Student: How can an antibody grip a surface where aromatic rings lie among lysines, arginines and histidines? It has to cover greasy patches while accommodating the charges beside them. Our target is the exonuclease domain of human ISG20L2, and our binder is an antibody Fv.

The target sequence is: PRKMVAIDCEMVGTGPKGHVSSLARCSIVNYNGDVLYDEYILPPCHIVDYRTRWSGIRKQHMVNATPFKIARGQILKILTGKIVVGHAIHNDFKALQYFHPKSLTRDTSHIPPLNRKADCPENATMSLKHLTKKLLNRDIQVGKSGHSSVEDAQATMELYKLVEVEWEEHLARNPP

The starting design is: VH: QVQLVQSGAEVKKPGASVKVSCKASGYTFTSYYMHWVRQAPGQGLEWVGWINPFSGDTFYAQKFRGRVTMTRDTSISTAYMELSRLRSDDTAVYYCARSGTYYYDSGPRFDPWGRGTLVTVSS VL: QAVLTQPPSVSGAPGQRVTISCTGSSSDIGLGYDVHWYQQLPGTAPKLLIYDNSNRPSGVPDRFSGSKSGTSASLAITGLQAEDEADYYCQSYDSSLEGWVFGGGTQLTVL

Backbone model:
Amino acid sequence: PRKMVAIDCEMVGTGPKGHVSSLARCSIVNYNGDVLYDEYILPPCHIVDYRTRWSGIRKQHMVNATPFKIARGQILKILTGKIVVGHAIHNDFKALQYFHPKSLTRDTSHIPPLNRKADCPENATMSLKHLTKKLLNRDIQVGKSGHSSVEDAQATMELYKLVEVEWEEHLARNPP
Amino acid sequence: QVQLVQSGAEVKKPGASVKVSCKASGYTFTSYYMHWVRQAPGQGLEWVGWINPFSGDTFYAQKFRGRVTMTRDTSISTAYMELSRLRSDDTAVYYCARSGTYYYDSGPRFDPWGRGTLVTVSS
Amino acid sequence: QAVLTQPPSVSGAPGQRVTISCTGSSSDIGLGYDVHWYQQLPGTAPKLLIYDNSNRPSGVPDRFSGSKSGTSASLAITGLQAEDEADYYCQSYDSSLEGWVFGGGTQLTVL
Repeated sequence: PRKMVAIDCEMVGTGPKGHVSSLARCSIVNYNGDVLYDEYILPPCHIVDYRTRWSGIRKQHMVNATPFKIARGQILKILTGKIVVGHAIHNDFKALQYFHPKSLTRDTSHIPPLNRKADCPENATMSLKHLTKKLLNRDIQVGKSGHSSVEDAQATMELYKLVEVEWEEHLARNPP
Repeated sequence: QVQLVQSGAEVKKPGASVKVSCKASGYTFTSYYMHWVRQAPGQGLEWVGWINPFSGDTFYAQKFRGRVTMTRDTSISTAYMELSRLRSDDTAVYYCARSGTYYYDSGPRFDPWGRGTLVTVSS
Repeated sequence: QAVLTQPPSVSGAPGQRVTISCTGSSSDIGLGYDVHWYQQLPGTAPKLLIYDNSNRPSGVPDRFSGSKSGTSASLAITGLQAEDEADYYCQSYDSSLEGWVFGGGTQLTVL
């Protein structure tokens, strides 16, 4: 059986007016929530907007951050061959400039049984914060200092476990 | 209708550079990746790299790094590929081809393709 | 030196069925990446024929079909017609190379 990891990334604004999202932190946890990777990452282009209120990224974090190309190589080595769980995970893959196989990808923002457990419409896109509060009785992303990608990756894995058996069986019957 | 119209054939000497263009129409240029794929005479298809027309980000196949530069001009919906220090084994038809985004449900397939630009490198 | 292995040629008579194999590795098809197929008629650019292993774009007849299993994929053409004479390429993504990879191509001859 394939190993499973959860990923969460934090982005900063680059490009014109800071509208391009570039990777500035990535955290990966295993099935038990142990941290496999947690690094600040220096984008290859000028940071226009640290987006600190959401990202938690500050200028001091970039001083010793791992350059994007190196960090990307480290991250992809961890993800290759594994089932990867994330929340709105397409944004993480976009920031990584990475194509993970559809059959090995799990997106907690698009799992109807998970939404049903949270008393949410099955086709709605719910925030990680909302699902975590409803289903795990935990508050994440608290305060104005920004999100913790470790905390968010751990929450994402716990949410997936609530529907793992049902959803893995569904995907086996209905391959993506 | 979605179309990719490429520049005309080029003849170059070894050591020169060539810049091929690919003008897109019928879709939002900045919403899809543009790829370059080449085909030497009698040979198969070989991927050269991609550009994200929105951001200008590029990624090149390892064998072309240092010799290829991909750019675009969003005001005229045109992608460019420049290959430098040409060798005779760079003689090929160079295609542009559109692909979807990184999103896993879009898949990395090429549709449509340009008609190709023949680049001949000879003394 | 194609990353994906295809037979160099196949042939069949009109009305017959032919298959074209596409064999990859544990870093591409075997890792779970989808396979796409392209038809290249003589003197023309490739055209998307099958995507995501088995889906047909609008305008592609249902006598073309695709499948994937393990590290391999297959394109099947039934009811072979003269206009099917072309080169056929499979394509996937390879994580080790971090790039798009093609088969070496299969020349289909209709007898």

Tutor: All the structures and binding effects we discuss are computed, and none is measured. HC and LC mark the binder's heavy and light chains, and residues with neither label belong to the target. Numbering runs sequentially along each chain, without an antibody scheme.

Student: What happens with HC F54Y and LC S95T?

Tutor: The pair is predicted to be neutral, ranking as poorly as the start. Neither design settles into a reliable pose, so there are no contacts to interpret for the added hydroxyl or methyl. The start remains the running best.

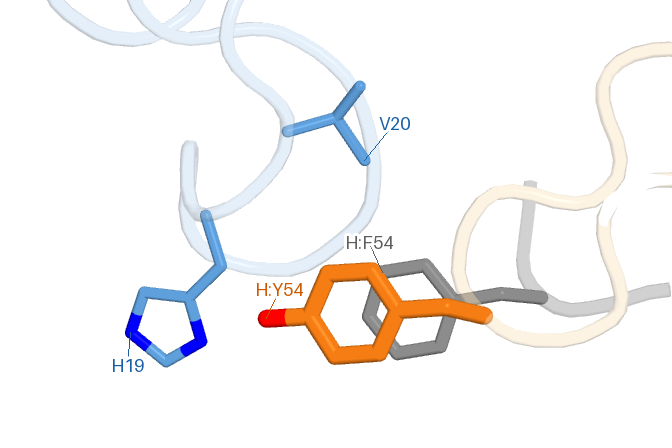
HC F54Y with target His19 and Val20, showing the old side chain in gray, the new in orange and the target's residues in blue. Only one of the repeated predictions is pictured each time, with dashes for its possible hydrogen bonds; only those that persist from model to model count as bonds in the text.

Student: And HC F54Y with HC R109S?

Tutor: Again the ranking does not move. Removing a positive charge from CDR-H3 alongside the tyrosine replacement leaves the binder's placement uncertain, and neither change is kept.

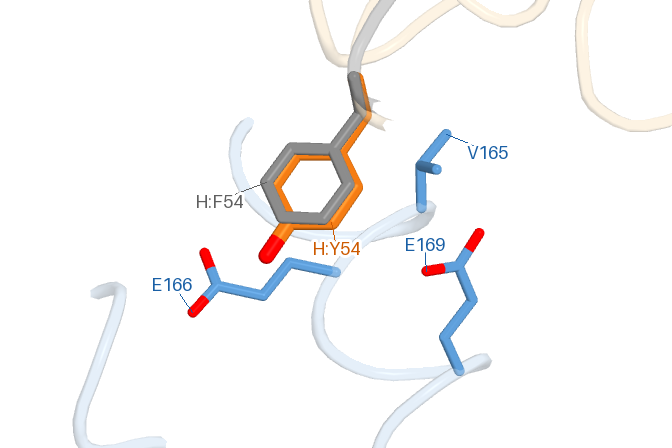
HC F54Y with target Val165, Glu166 and Glu169, the old binder overlaid on the new pose.

Student: What about HC D57F?

Tutor: It brings a large predicted gain and becomes the running best. The binder now has a defined pose, with HC Phe57 in CDR-H2 lying against Phe68, Lys69 and Arg72 on a target helix. Aspartate might seem the natural partner for those basic residues, but their charges sit on long hydrocarbon stems. With Phe68, these probably form a patch that suits a hydrophobic side chain better than a short, strongly hydrated acid.

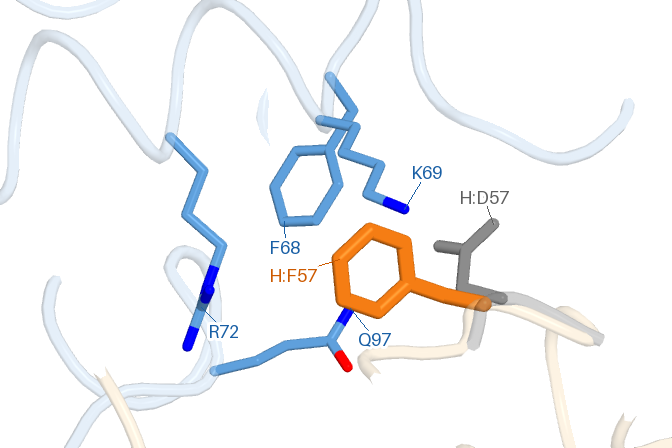
HC D57F with target Phe68, Lys69, Arg72 and Gln97, the old binder overlaid on the new pose.

Student: How do HC Y102W, HC Y103N, HC Y104L and LC L31E fare together?

Tutor: They are predicted to destabilize the complex greatly. In the running best, these CDR-H3 tyrosines all meet the target: HC Tyr102 at His90 and Lys94, HC Tyr104 at His90, and HC Tyr103 at Phe99 and Lys102, with a hydrogen bond to the His100 backbone. LC Leu31 only grazes the surface. Afterward no dependable pose remains. Disturbing the tyrosines' fit is a likely cause, though no single replacement can be blamed.

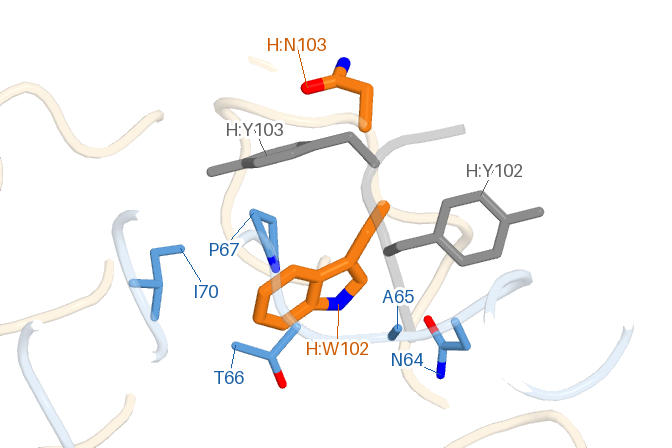
HC Y102W and HC Y103N with target Asn64, Thr66, Pro67 and Ile70, the old binder overlaid on the new pose.

Student: What of HC F54Y, HC S55E and HC F57D?

Tutor: That design ranks far lower. Beforehand, HC Phe54 touches Thr14, Gly15 and Val20, HC Ser55 touches Cys45, and HC Phe57 covers the helix patch. With the replacements, the pose becomes uncertain. Restoring aspartate probably suffices to explain this, since it undoes the earlier gain.

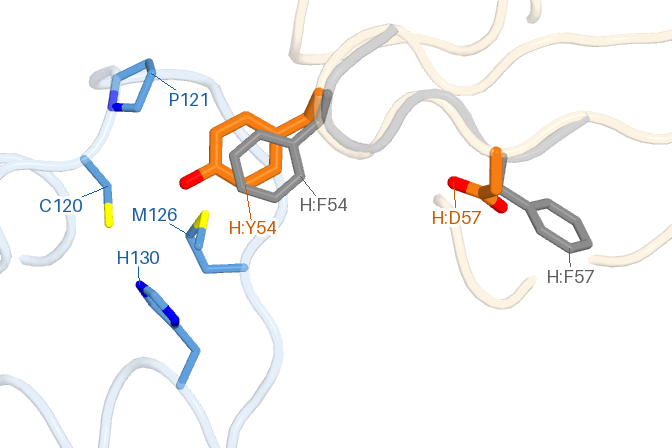
HC F54Y and HC F57D with target Cys120, Pro121, Met126 and His130, the old binder overlaid on the new pose.

Student: And HC P108V with LC L31W, LC G32L and LC D52W?

Tutor: The predicted loss is large. In the running best, HC Pro108 rests on Phe99, LC Asp52 forms a salt bridge with Lys102, and LC Leu31 and LC Gly32 skim the loop around Pro101. The new design has no trustworthy pose. Losing the charge pair or crowding that loop could each contribute.

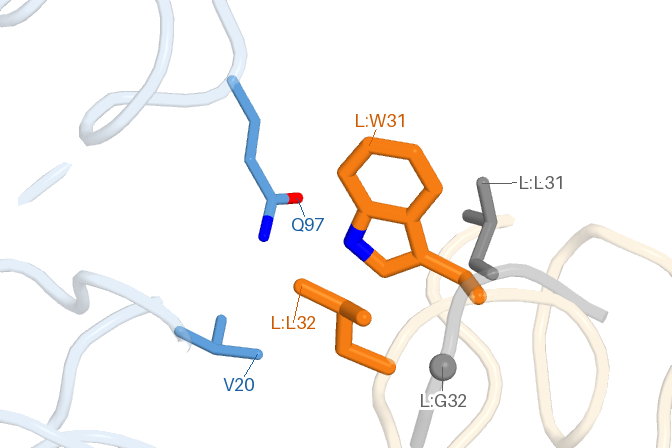
LC L31W and LC G32L with target Val20 and Gln97, the old binder overlaid on the new pose.

Student: What follows from HC S31D, HC F54Y and HC F57D?

Tutor: They are predicted to be strongly deleterious. HC Ser31 has no lasting contact to lose, but an acid again displaces the ring on the helix patch, and again the binder's placement becomes unclear. The HC D57F design stays the running best.

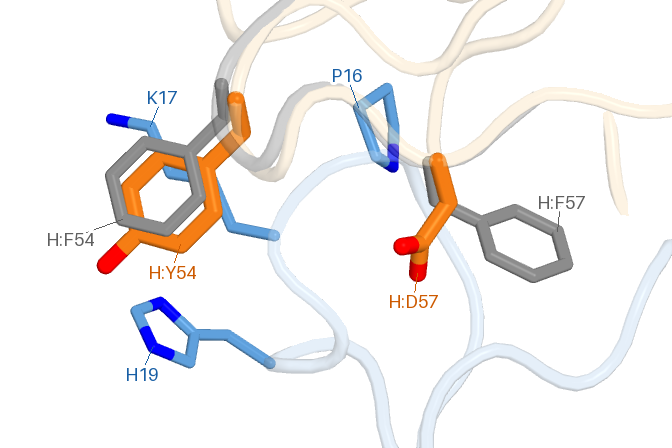
HC F54Y and HC F57D with target Pro16, Lys17 and His19, the old binder overlaid on the new pose.

Student: How about HC S31A, HC F54Y, HC S55T, HC T58E and LC D52E?

Tutor: Together they are predicted to stabilize the complex, and all five enter the running best. HC Tyr54 keeps Gly15 and Val20 while trading Thr14 for Pro16. HC Thr55 still meets Cys45, and LC Glu52 preserves the Lys102 salt bridge. HC Glu58, like the threonine before it, only brushes Lys69, and HC Ala31 makes no regular contact. These small shifts do not reveal the source of the gain, but they show that HC Tyr54 can be accommodated.

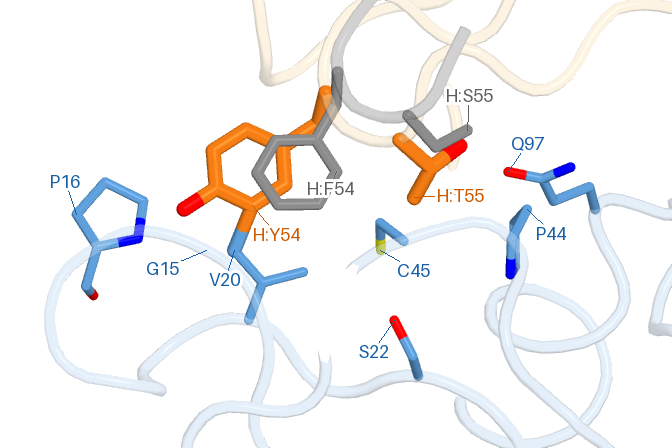
HC F54Y and HC S55T with target Gly15, Pro16, Val20 and Cys45.

Student: What do HC F57L and LC Y93V do?

Tutor: This design ranks far below the running best. HC Phe57 had reached Phe68, Lys69, Arg72 and Gln97, while LC Tyr93 in CDR-L3 lightly touched Tyr98. Shrinking both leaves no reliable pose. The tyrosine might support neighboring binder loops, but this pair cannot separate the two effects.

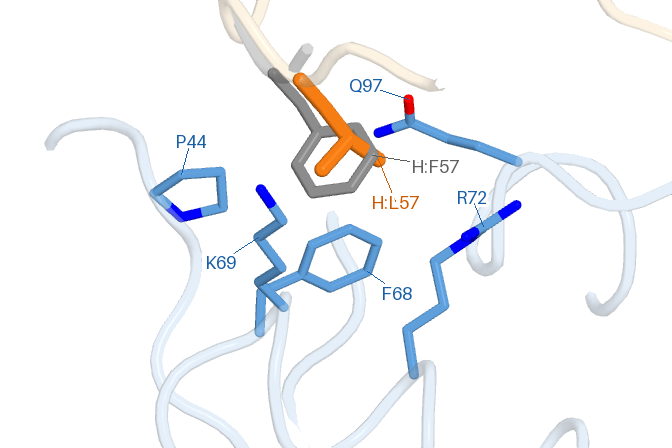
HC F57L with target Pro44, Phe68, Lys69, Arg72 and Gln97.

Student: And HC A31S, HC Y33F and LC E98S?

Tutor: They give a predicted loss and are not kept. HC residue 31 stays out of steady contact and HC Phe33 still meets Gln97, but LC Ser98 gives up the glutamate's salt bridge to Lys77. Elsewhere, HC Trp50 and HC Asn52 slip off Gln97 and HC Thr55 leaves Cys45, while LC Leu31 gains Gly81. Either the missing charge pair or the looser packing may matter.

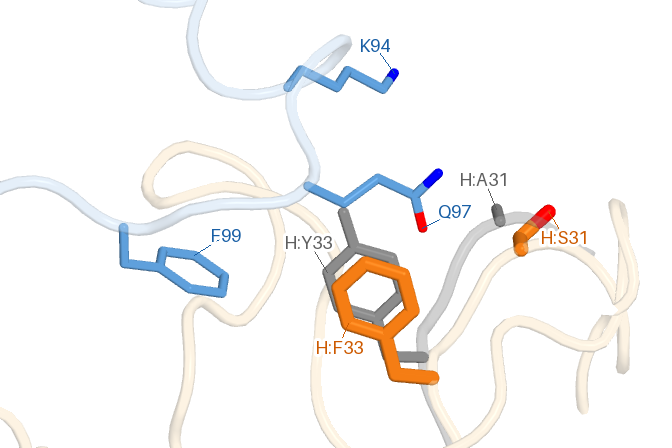
HC Y33F and HC A31S with target Lys94, Gln97 and Phe99.

Student: What happens with HC F57L, LC D34E and LC E98S?

Tutor: The design ranks slightly higher and becomes the running best. HC Leu57 holds Phe68 and Lys69, though not Arg72 or Gln97. In CDR-L1, LC Glu34 exchanges the aspartate's salt bridge with Lys102 for packing and a hydrogen bond to that residue's backbone, perhaps through its longer reach. The Lys77 bridge goes, as do the contacts of HC Asn52 with Gln97. Meanwhile HC Tyr33 and HC Trp50 gain Phe99, and HC Tyr54 bonds to the His19 backbone.

No replacement earns the credit alone. Still, leucine is tolerated here, which suggests that the earlier loss with HC F57L involves LC Y93V.

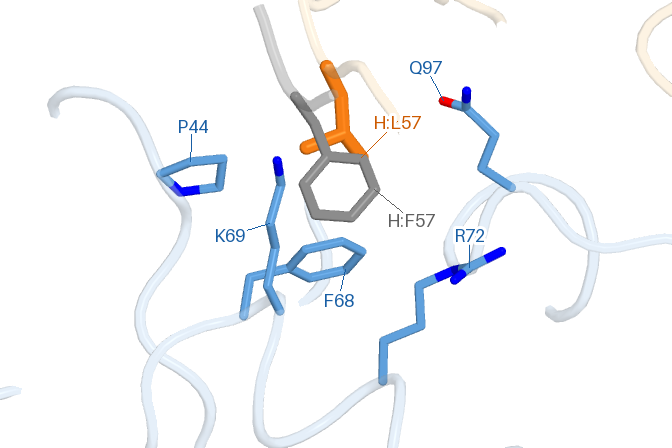
HC F57L with target Pro44, Phe68, Lys69, Arg72 and Gln97.

Student: What about HC A31S and HC Y33F on this background?

Tutor: They are predicted to be about neutral and are left behind. HC Ser31 finds no steady partner, and HC Phe33 covers Gln97 and Phe99 as tyrosine does, so the hydroxyl seems dispensable. This points toward LC E98S in the earlier loss involving this pair, although the backgrounds differ.

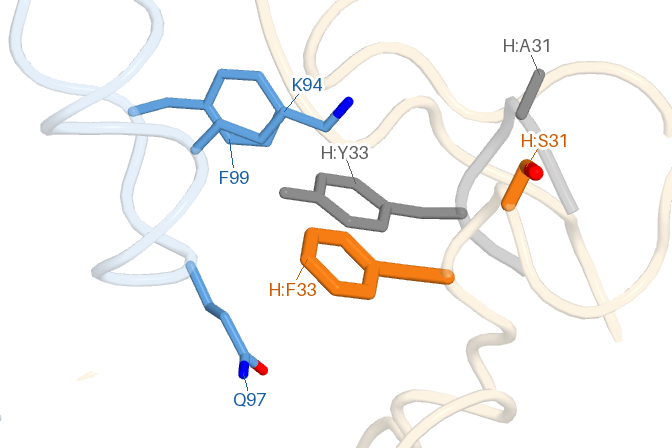
HC Y33F and HC A31S with target Lys94, Gln97 and Phe99.

Student: How do HC W50L and HC P108V fare?

Tutor: They are predicted to destabilize the complex severely. HC Val108 retains the proline's contact with Phe99, but HC Leu50 loses the tryptophan's hold on both Gln97 and Phe99. The salt bridge that HC Glu58 makes with Lys69 in the running best also disappears, and new hydrogen bonds to Gln97 apparently do not compensate. Losing the broad indole is the likelier cause, though valine could also alter the shape of CDR-H3.

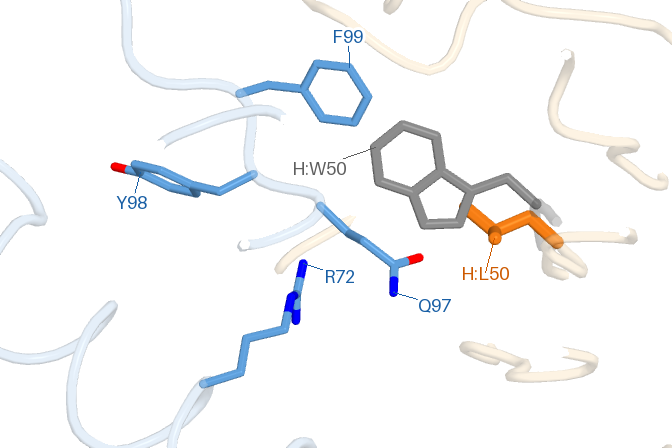
HC W50L with target Arg72, Gln97, Tyr98 and Phe99.

Student: And HC E58Y?

Tutor: It ranks about level, so the running best stands. Tyrosine forfeits the salt bridge to Lys69 but keeps the backbone hydrogen bond. The charge therefore seems optional, although shifts elsewhere, including a new hydrogen bond from HC Tyr104 to His90, may offset its loss.

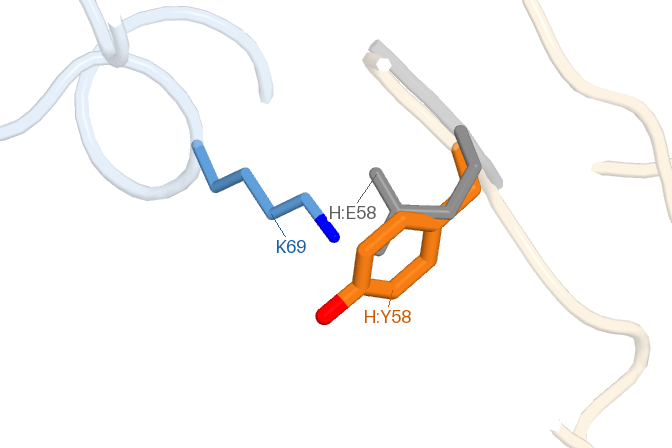
HC E58Y with target Lys69.

Student: Which design is best overall?

Tutor: The one carrying HC S31A, HC F54Y, HC S55T, HC D57L, HC T58E, LC D34E, LC D52E and LC E98S. It ranks far above the start, with a confidently predicted interface.

Its sequence is: VH: QVQLVQSGAEVKKPGASVKVSCKASGYTFTAYYMHWVRQAPGQGLEWVGWINPYTGLEFYAQKFRGRVTMTRDTSISTAYMELSRLRSDDTAVYYCARSGTYYYDSGPRFDPWGRGTLVTVSS VL: QAVLTQPPSVSGAPGQRVTISCTGSSSDIGLGYEVHWYQQLPGTAPKLLIYENSNRPSGVPDRFSGSKSGTSASLAITGLQAEDEADYYCQSYDSSLSGWVFGGGTQLTVL

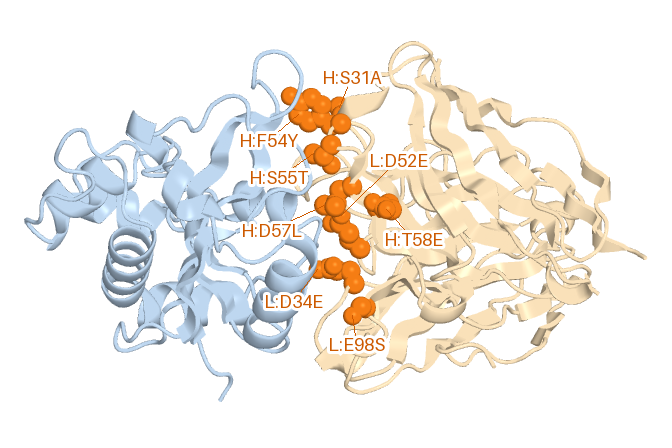
The final complex, with the target pale blue, the binder pale orange and side chains that differ from the start as orange spheres.

Student: So what does this target want from a binder?

Tutor: Most clearly, the predictions favor a hydrophobic side chain at HC 57 against Phe68 and Lys69: phenylalanine or, in a suitable background, leucine. They also favor rings around Gln97 and Phe99, supplied by HC Trp50, HC Pro108 and tyrosine or phenylalanine at HC 33. Tyrosines at HC 102 to 104 cover His90, Phe99 and Lys102, while acids at LC 34 and LC 52 engage Lys102. HC 58 accepts glutamate or tyrosine.

The predictions disfavor aspartate at HC 57, despite its basic neighbors. Less certainly, because these changes come in groups, they disfavor shrinking HC Trp50 or LC Tyr93, replacing the CDR-H3 tyrosines together, and adding bulk at LC 31, LC 32 and LC 52.